The binder, an antibody Fv, covers a mostly helical face of a four helix bundle protein from Bacillaceae. On this surface, leucine and phenylalanine side chains near the target's C terminus meet those of its first helix, with glutamates around the edge. Every structure and outcome here is computed, and nothing rests on a binding measurement.

Target sequence: MSVKEQYDRGMQEVRAFLKTETTWQDLTIEEFSEYSSLFKSLLLLSELVMREGVYPEEYLKEKLQLIYRSIKRLLF

Starting design: VH: QVQLVQSGAEVKKPGSSVKVSCKSSGGIFRLLLISWVRQAPGQGLDWMGGIFPGLNVTAYAQKFQGRVTISADIFSNTAYMELNSLTSEDTAVYFCARLVRARNNRYFDVWGQGTTVTVSS VL: QSALTQPPAVSGTPGQRVTISCSGSDSNIGRFAVNWYQQFPGTAPKLLIYSNNKRPSVVPDRFSGSKSGTSASLAISGLQSEDEAEYYCAARDSEEITNVFGGGTQLTVL

Predicted structure:
Amino acid sequence: MSVKEQYDRGMQEVRAFLKTETTWQDLTIEEFSEYSSLFKSLLLLSELVMREGVYPEEYLKEKLQLIYRSIKRLLF
Amino acid sequence: QVQLVQSGAEVKKPGSSVKVSCKSSGGIFRLLLISWVRQAPGQGLDWMGGIFPGLNVTAYAQKFQGRVTISADIFSNTAYMELNSLTSEDTAVYFCARLVRARNNRYFDVWGQGTTVTVSS
Amino acid sequence: QSALTQPPAVSGTPGQRVTISCSGSDSNIGRFAVNWYQQFPGTAPKLLIYSNNKRPSVVPDRFSGSKSGTSASLAISGLQSEDEAEYYCAARDSEEITNVFGGGTQLTVL
């Protein structure tokens, strides 16, 4: 699976996750910080993917894994 | 409404492994948070780990790290828990359950029926 | 040696009100909501109370929960013979990945 395909699939699932999130008004400081970091990472990765061919595929995959780590901390 | 149905009872020898399945219906499987909880005879509840199938994101309790593998098949709406290097201390009922996220909370609102695993020589 | 401490047994007679205590710490009940599960022999646990004091629609209103500080309590009014079961409290813990469970309380209806 290409990095773009992984990004597109990942973004679909992240959007679905965010639509089910009901805790926006009652975030802990830790949750707020984690959501802030996740949002920054998503914006950065979106920009990097839009610049097709500029960055090594391994670099983009690394950034995608950081997003998944943040999601793990928010889920459980 | 979500329902979870687990595979049948297993009898295993020490040193072997077991893989228990948990099939979901009534929901969007890739968006569920599925956890595994075990209960040894006469004992309380032990969280083992869980999975978010849509991203294949897993988490494991330290007690089980290295021995448990949790996976999911989004095409069959089925989650799996595999426990390796079984000993008699792993004899227990194994449950899958849906984890619900809420304000300052995580709770299990839907449970499978349980799978009895017996480890004996 | 559960992170959440419950009495191992509680008893009552039909019609009475009984309570089951759950004692935790600042890392769990002090920070996070408490949930309660009911388990009959040979069956899966069932969610009884969530988020301290909320009931699923299928749970009768004679079951209620409360939380104060690092402790929580499950109350059962109008005790019935079918309430005889094991009861577990649970809460998220800042030092664990997900729920820590109490050791369980066996309720006997005499």

Numbering runs sequentially along each chain. Binder residues carry a VH or VL label, and unlabelled residues are the target's. Each variant is compared with the baseline, the best design up to that point.

VL T98K replaces a CDR-L3 threonine that only grazes F76. The variant ranks better and becomes the baseline. The lysine has no lasting contact, but VL I97 now rests against K72 and F76, and VH L55 reaches V14, so the benefit may be indirect.

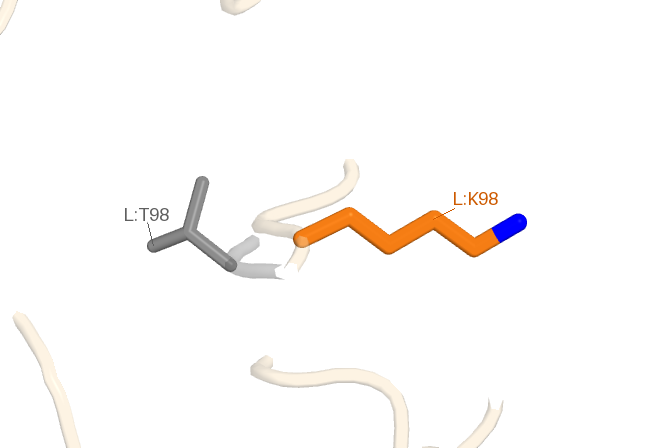
VL T98K, with the old binder overlaid on the new pose, the old side chain gray and the new one orange; target residues, blue in other close-ups, are too distant to be drawn. Each close-up shows one of several predicted models, with close polar atoms joined by dashes; some don't hold up in repeat predictions, and the text doesn't count them.

VH F52Y adds a hydroxyl to a CDR-H2 ring that lies against F17 and L75. It is expected to reduce affinity. The tyrosine keeps L75 and hydrogen bonds to E13, but it leaves F17, and VH L31 loses A16. In this setting the polar bond apparently does not repay the lost packing.

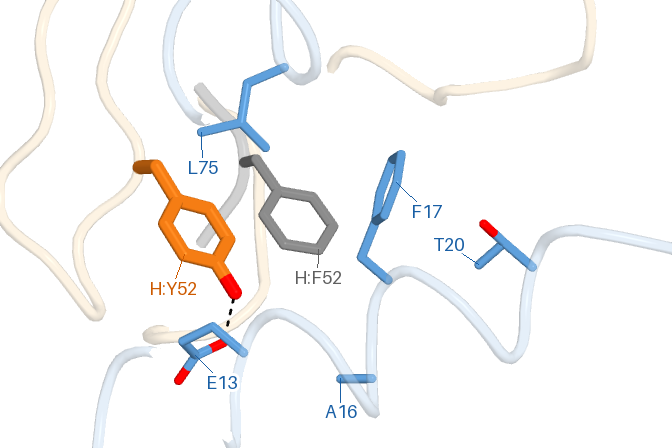
VH F52Y with target E13, A16, F17, T20 and L75.

VH L55F enlarges the CDR-H2 leucine that touches E13, V14 and I71. This variant ranks worse. The phenylalanine retains I71 but trades E13 and V14 for S36, suggesting that the ring fits poorly where leucine sits.

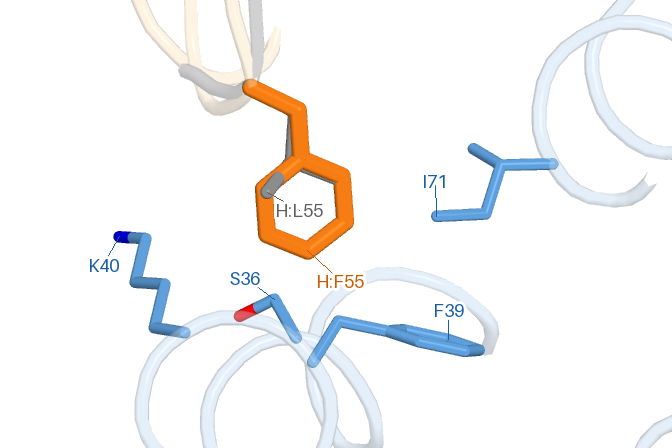
VH L55F near target S36, F39, K40 and I71, with the old binder overlaid on the new pose.

VH V57I and VL F32Y come together. The CDR-H2 valine contacts K72 and L75, while the CDR-L1 phenylalanine has no regular partner. The variant is expected to be a stronger binder, and both edits carry forward. The longer isoleucine adds Y68 and I71, and the tyrosine lies against E30 and hydrogen bonds to it. Either could account for the gain.

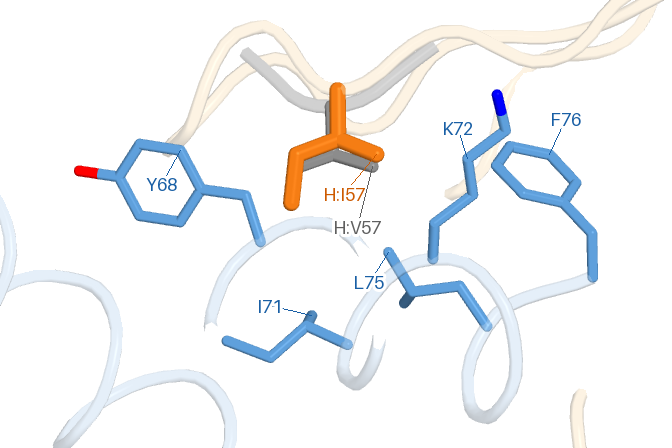
VH V57I with target Y68, I71, K72, L75 and F76.

VH L33I is paired with VH R106Q. The CDR-H1 leucine touches L75 and F76, and the CDR-H3 arginine leans on L75 and hydrogen bonds to the backbone of L74 and L75. The pair ranks far worse. The isoleucine adds F17, the glutamine bonds to the backbone of L75 and F76, and VH R101 loses its salt bridge to E21. Arginine may better suit the exposed carbonyls at the end of this helix, though the two edits are not separated here.

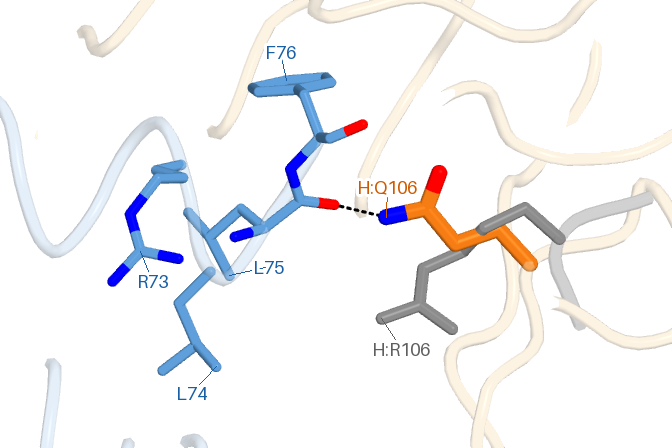
VH R106Q with target R73, L74, L75 and F76.

VH L55K and VH R106A change the leucine lying among G10, E13, V14, Y68 and I71 and the arginine bonded to the L74 and L75 backbone. The result is expected to be a much weaker binder. Its placement on the target is too uncertain to assign contacts. A charge in a largely nonpolar site and the removal of hydrogen bond donors are both plausible causes.

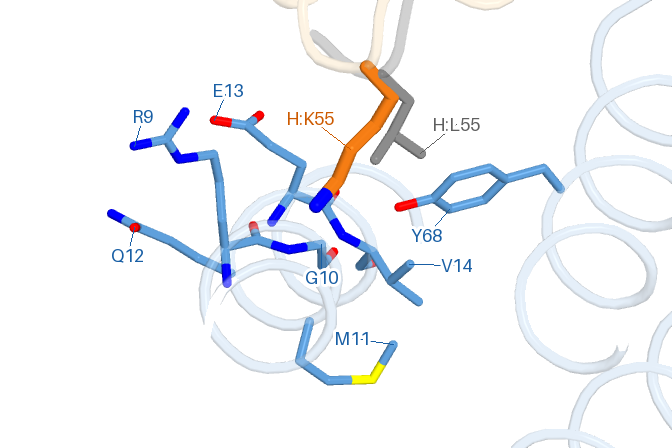
VH L55K near target R9 through V14 and Y68, with the variant overlaid on the earlier design's pose.

VH L33I, now alone, reshapes the side chain touching L75 and F76. It is expected to enhance affinity and joins the baseline. Isoleucine keeps the same partners while VH L99 loses F76, so the contacts do not explain the gain. The result does point to VH R106Q as the likely liability in the earlier pair.

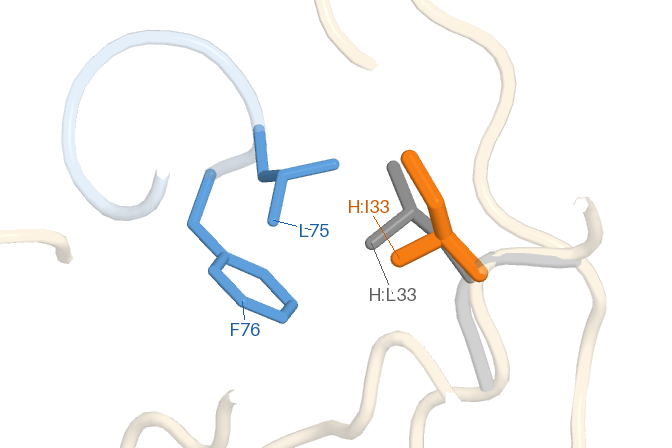
VH L33I with target L75 and F76.

VH F52Y returns with VH A102T, altering the ring against F17 and L75 and a CDR-H3 alanine that brushes E31. The combination ranks worse. The binder shifts: the tyrosine touches F32 and L75, VH L55 moves to S36, F39 and K40, and the salt bridge from VH R30 to E13 breaks. The threonine finds no stable partner. Leaving the first helix probably accounts for the cost.

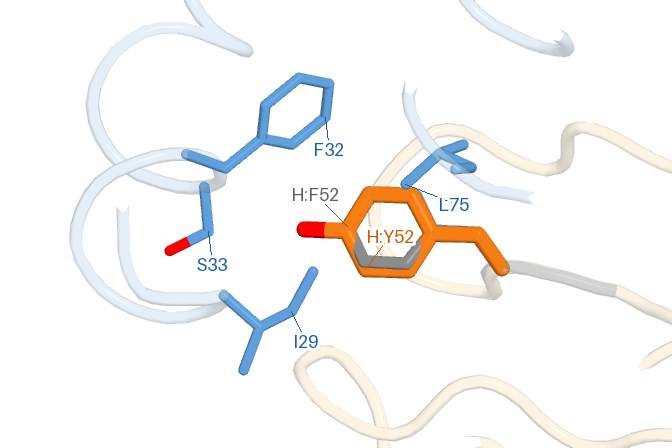
VH F52Y near target I29, F32, S33 and L75, with the old binder overlaid on the new pose.

VH F52Y is next combined with VL E95K. The phenylalanine contacts F17 and L75, and the CDR-L3 glutamate has no consistent contact. This variant is expected to be a stronger binder, and both edits are kept. Here the tyrosine holds both F17 and L75, and VH L99 regains F76. The lysine makes no lasting contact, although its charge may suit the acidic rim of the site. Neither edit can be credited alone.

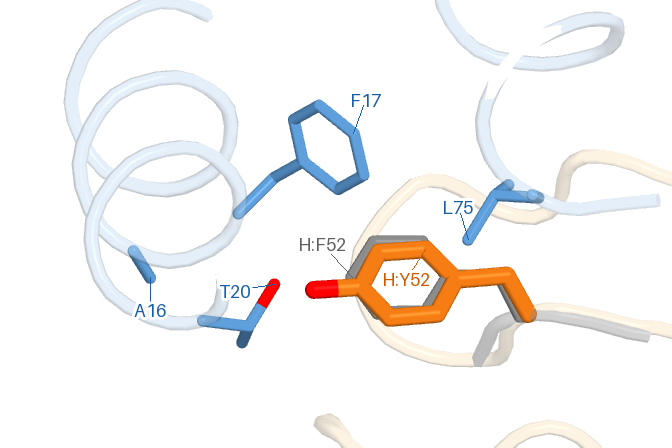
VH F52Y with target A16, F17, T20 and L75.

VH S35G and VH G54A alter a CDR-H1 serine just within reach of F76 and a CDR-H2 glycine that skims E13. Together they are expected to reduce affinity. The new glycine has no regular contact, the alanine still only skims E13, and VH L31 loses A16. A change in loop shape is a possible explanation.

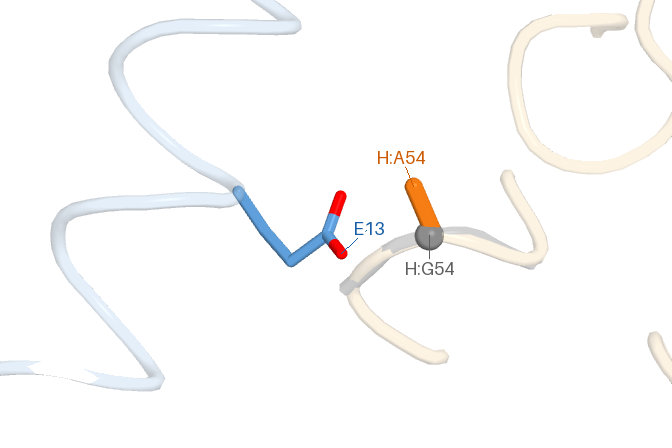
VH G54A beside target E13.

VH Y52F removes the hydroxyl from the ring against F17 and L75, while VH L99F enlarges a CDR-H3 leucine touching F76. The variant ranks worse. Both positions keep their partners, so the contacts offer no clear reason.

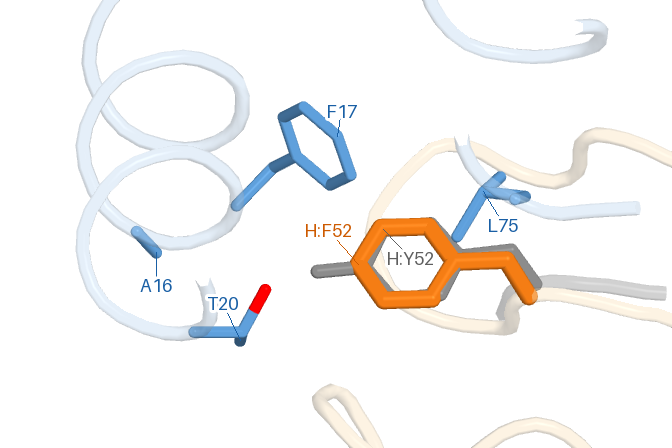
VH Y52F with target A16, F17, T20 and L75.

VH A102T, by itself, replaces an alanine that has no consistent contact in this baseline. It is expected to reduce affinity sharply. The threonine has none either, but neighboring VH R101 loses hydrogen bonds to Y35 and the L74 backbone, and VL Y32 loses its bond to E30. The branched side chain may distort CDR-H3.

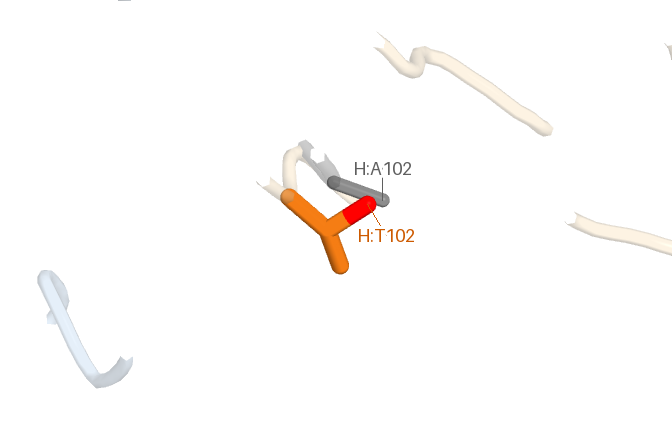
VH A102T, with no target residue near enough to be drawn.

VH L55N puts an amide in place of the leucine contacting E13, V14, Y68 and I71. It ranks far worse. The binder slides toward I29 and F32, leaving the asparagine only faintly in contact with S36 and K40, and the contacts of VH R30 with E13, VH L31 with A16 and VH Y52 with F17 disappear. Leucine's size and nonpolar character seem to hold the pose in place.

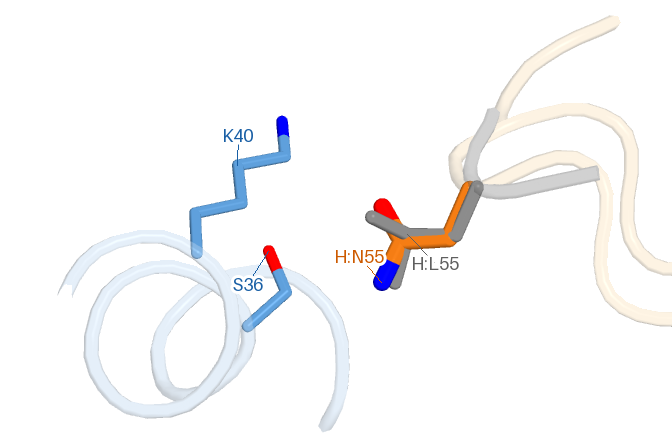
VH L55N near target S36 and K40, with the old binder overlaid on the new pose.

VH N104G and VL A33G remove side chains from a CDR-H3 asparagine that grazes T28 and a CDR-L1 alanine with no regular partner. The pair is expected to enhance affinity and becomes the baseline. The backbone of VH G104 hydrogen bonds to E31, perhaps helped by glycine's flexibility. VL G33 gains no contact, and its share is unknown.

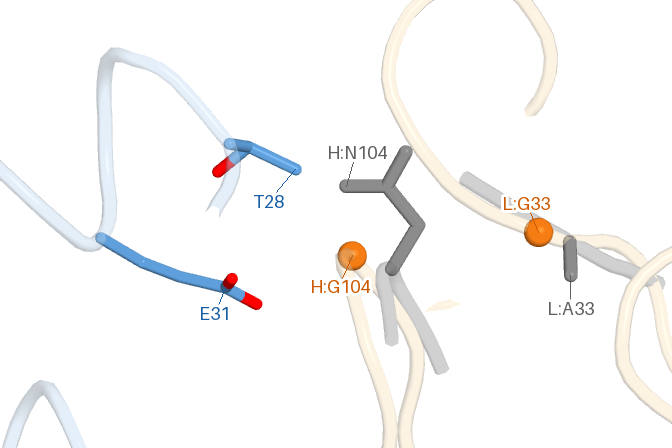
VH N104G and VL A33G with target T28 and E31.

VH Y52I swaps the ring against F17 and L75 for a branched aliphatic side chain. The variant is expected to be a much weaker binder. Isoleucine keeps both partners and adds F76, but VH L55 loses Y68, VH I57 loses L75 and VH L99 loses F76. The ring may be needed to support the surrounding packing.

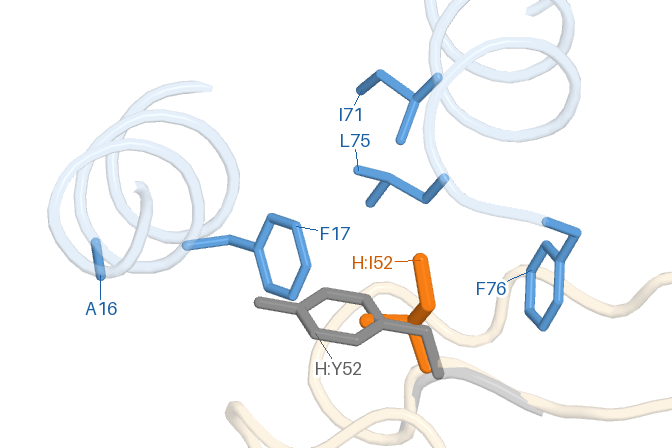
VH Y52I with target A16, F17, I71, L75 and F76.

The best design overall carries VH L33I, F52Y, V57I and N104G, with VL F32Y, A33G, E95K and T98K. It ranks far better than the start, and its interface is predicted with confidence.

Final design: VH: QVQLVQSGAEVKKPGSSVKVSCKSSGGIFRLLIISWVRQAPGQGLDWMGGIYPGLNITAYAQKFQGRVTISADIFSNTAYMELNSLTSEDTAVYFCARLVRARGNRYFDVWGQGTTVTVSS VL: QSALTQPPAVSGTPGQRVTISCSGSDSNIGRYGVNWYQQFPGTAPKLLIYSNNKRPSVVPDRFSGSKSGTSASLAISGLQSEDEAEYYCAARDSKEIKNVFGGGTQLTVL

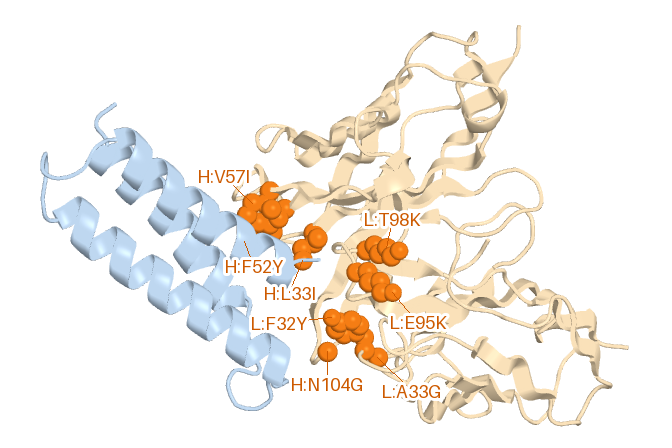
The final complex, with the target pale blue, the binder pale orange and side chains that differ from the start as orange spheres.

The predictions favor nonpolar cover over F17, I71, L75 and F76. That means isoleucine at VH 33, an aromatic ring at VH 52, and leucine at VH 55 against V14, Y68 and I71, supported by VH I57 and VH L99. Whether tyrosine or phenylalanine serves better at VH 52 appears to depend on the rest of the design.

Around this core, the favored design meets acidic residues with arginines: VH R30 at E13, VH R101 at E21 and VH R103 at D26. VH R106 and VL R92 bond to the target's C-terminal backbone, while VL Y32 and the VH G104 backbone bond to E30 and E31. The predictions argue against polar or aromatic replacements at VH 55, isoleucine at VH 52 and threonine at VH 102. They also discourage replacing VH R106, although that is tested only alongside other edits.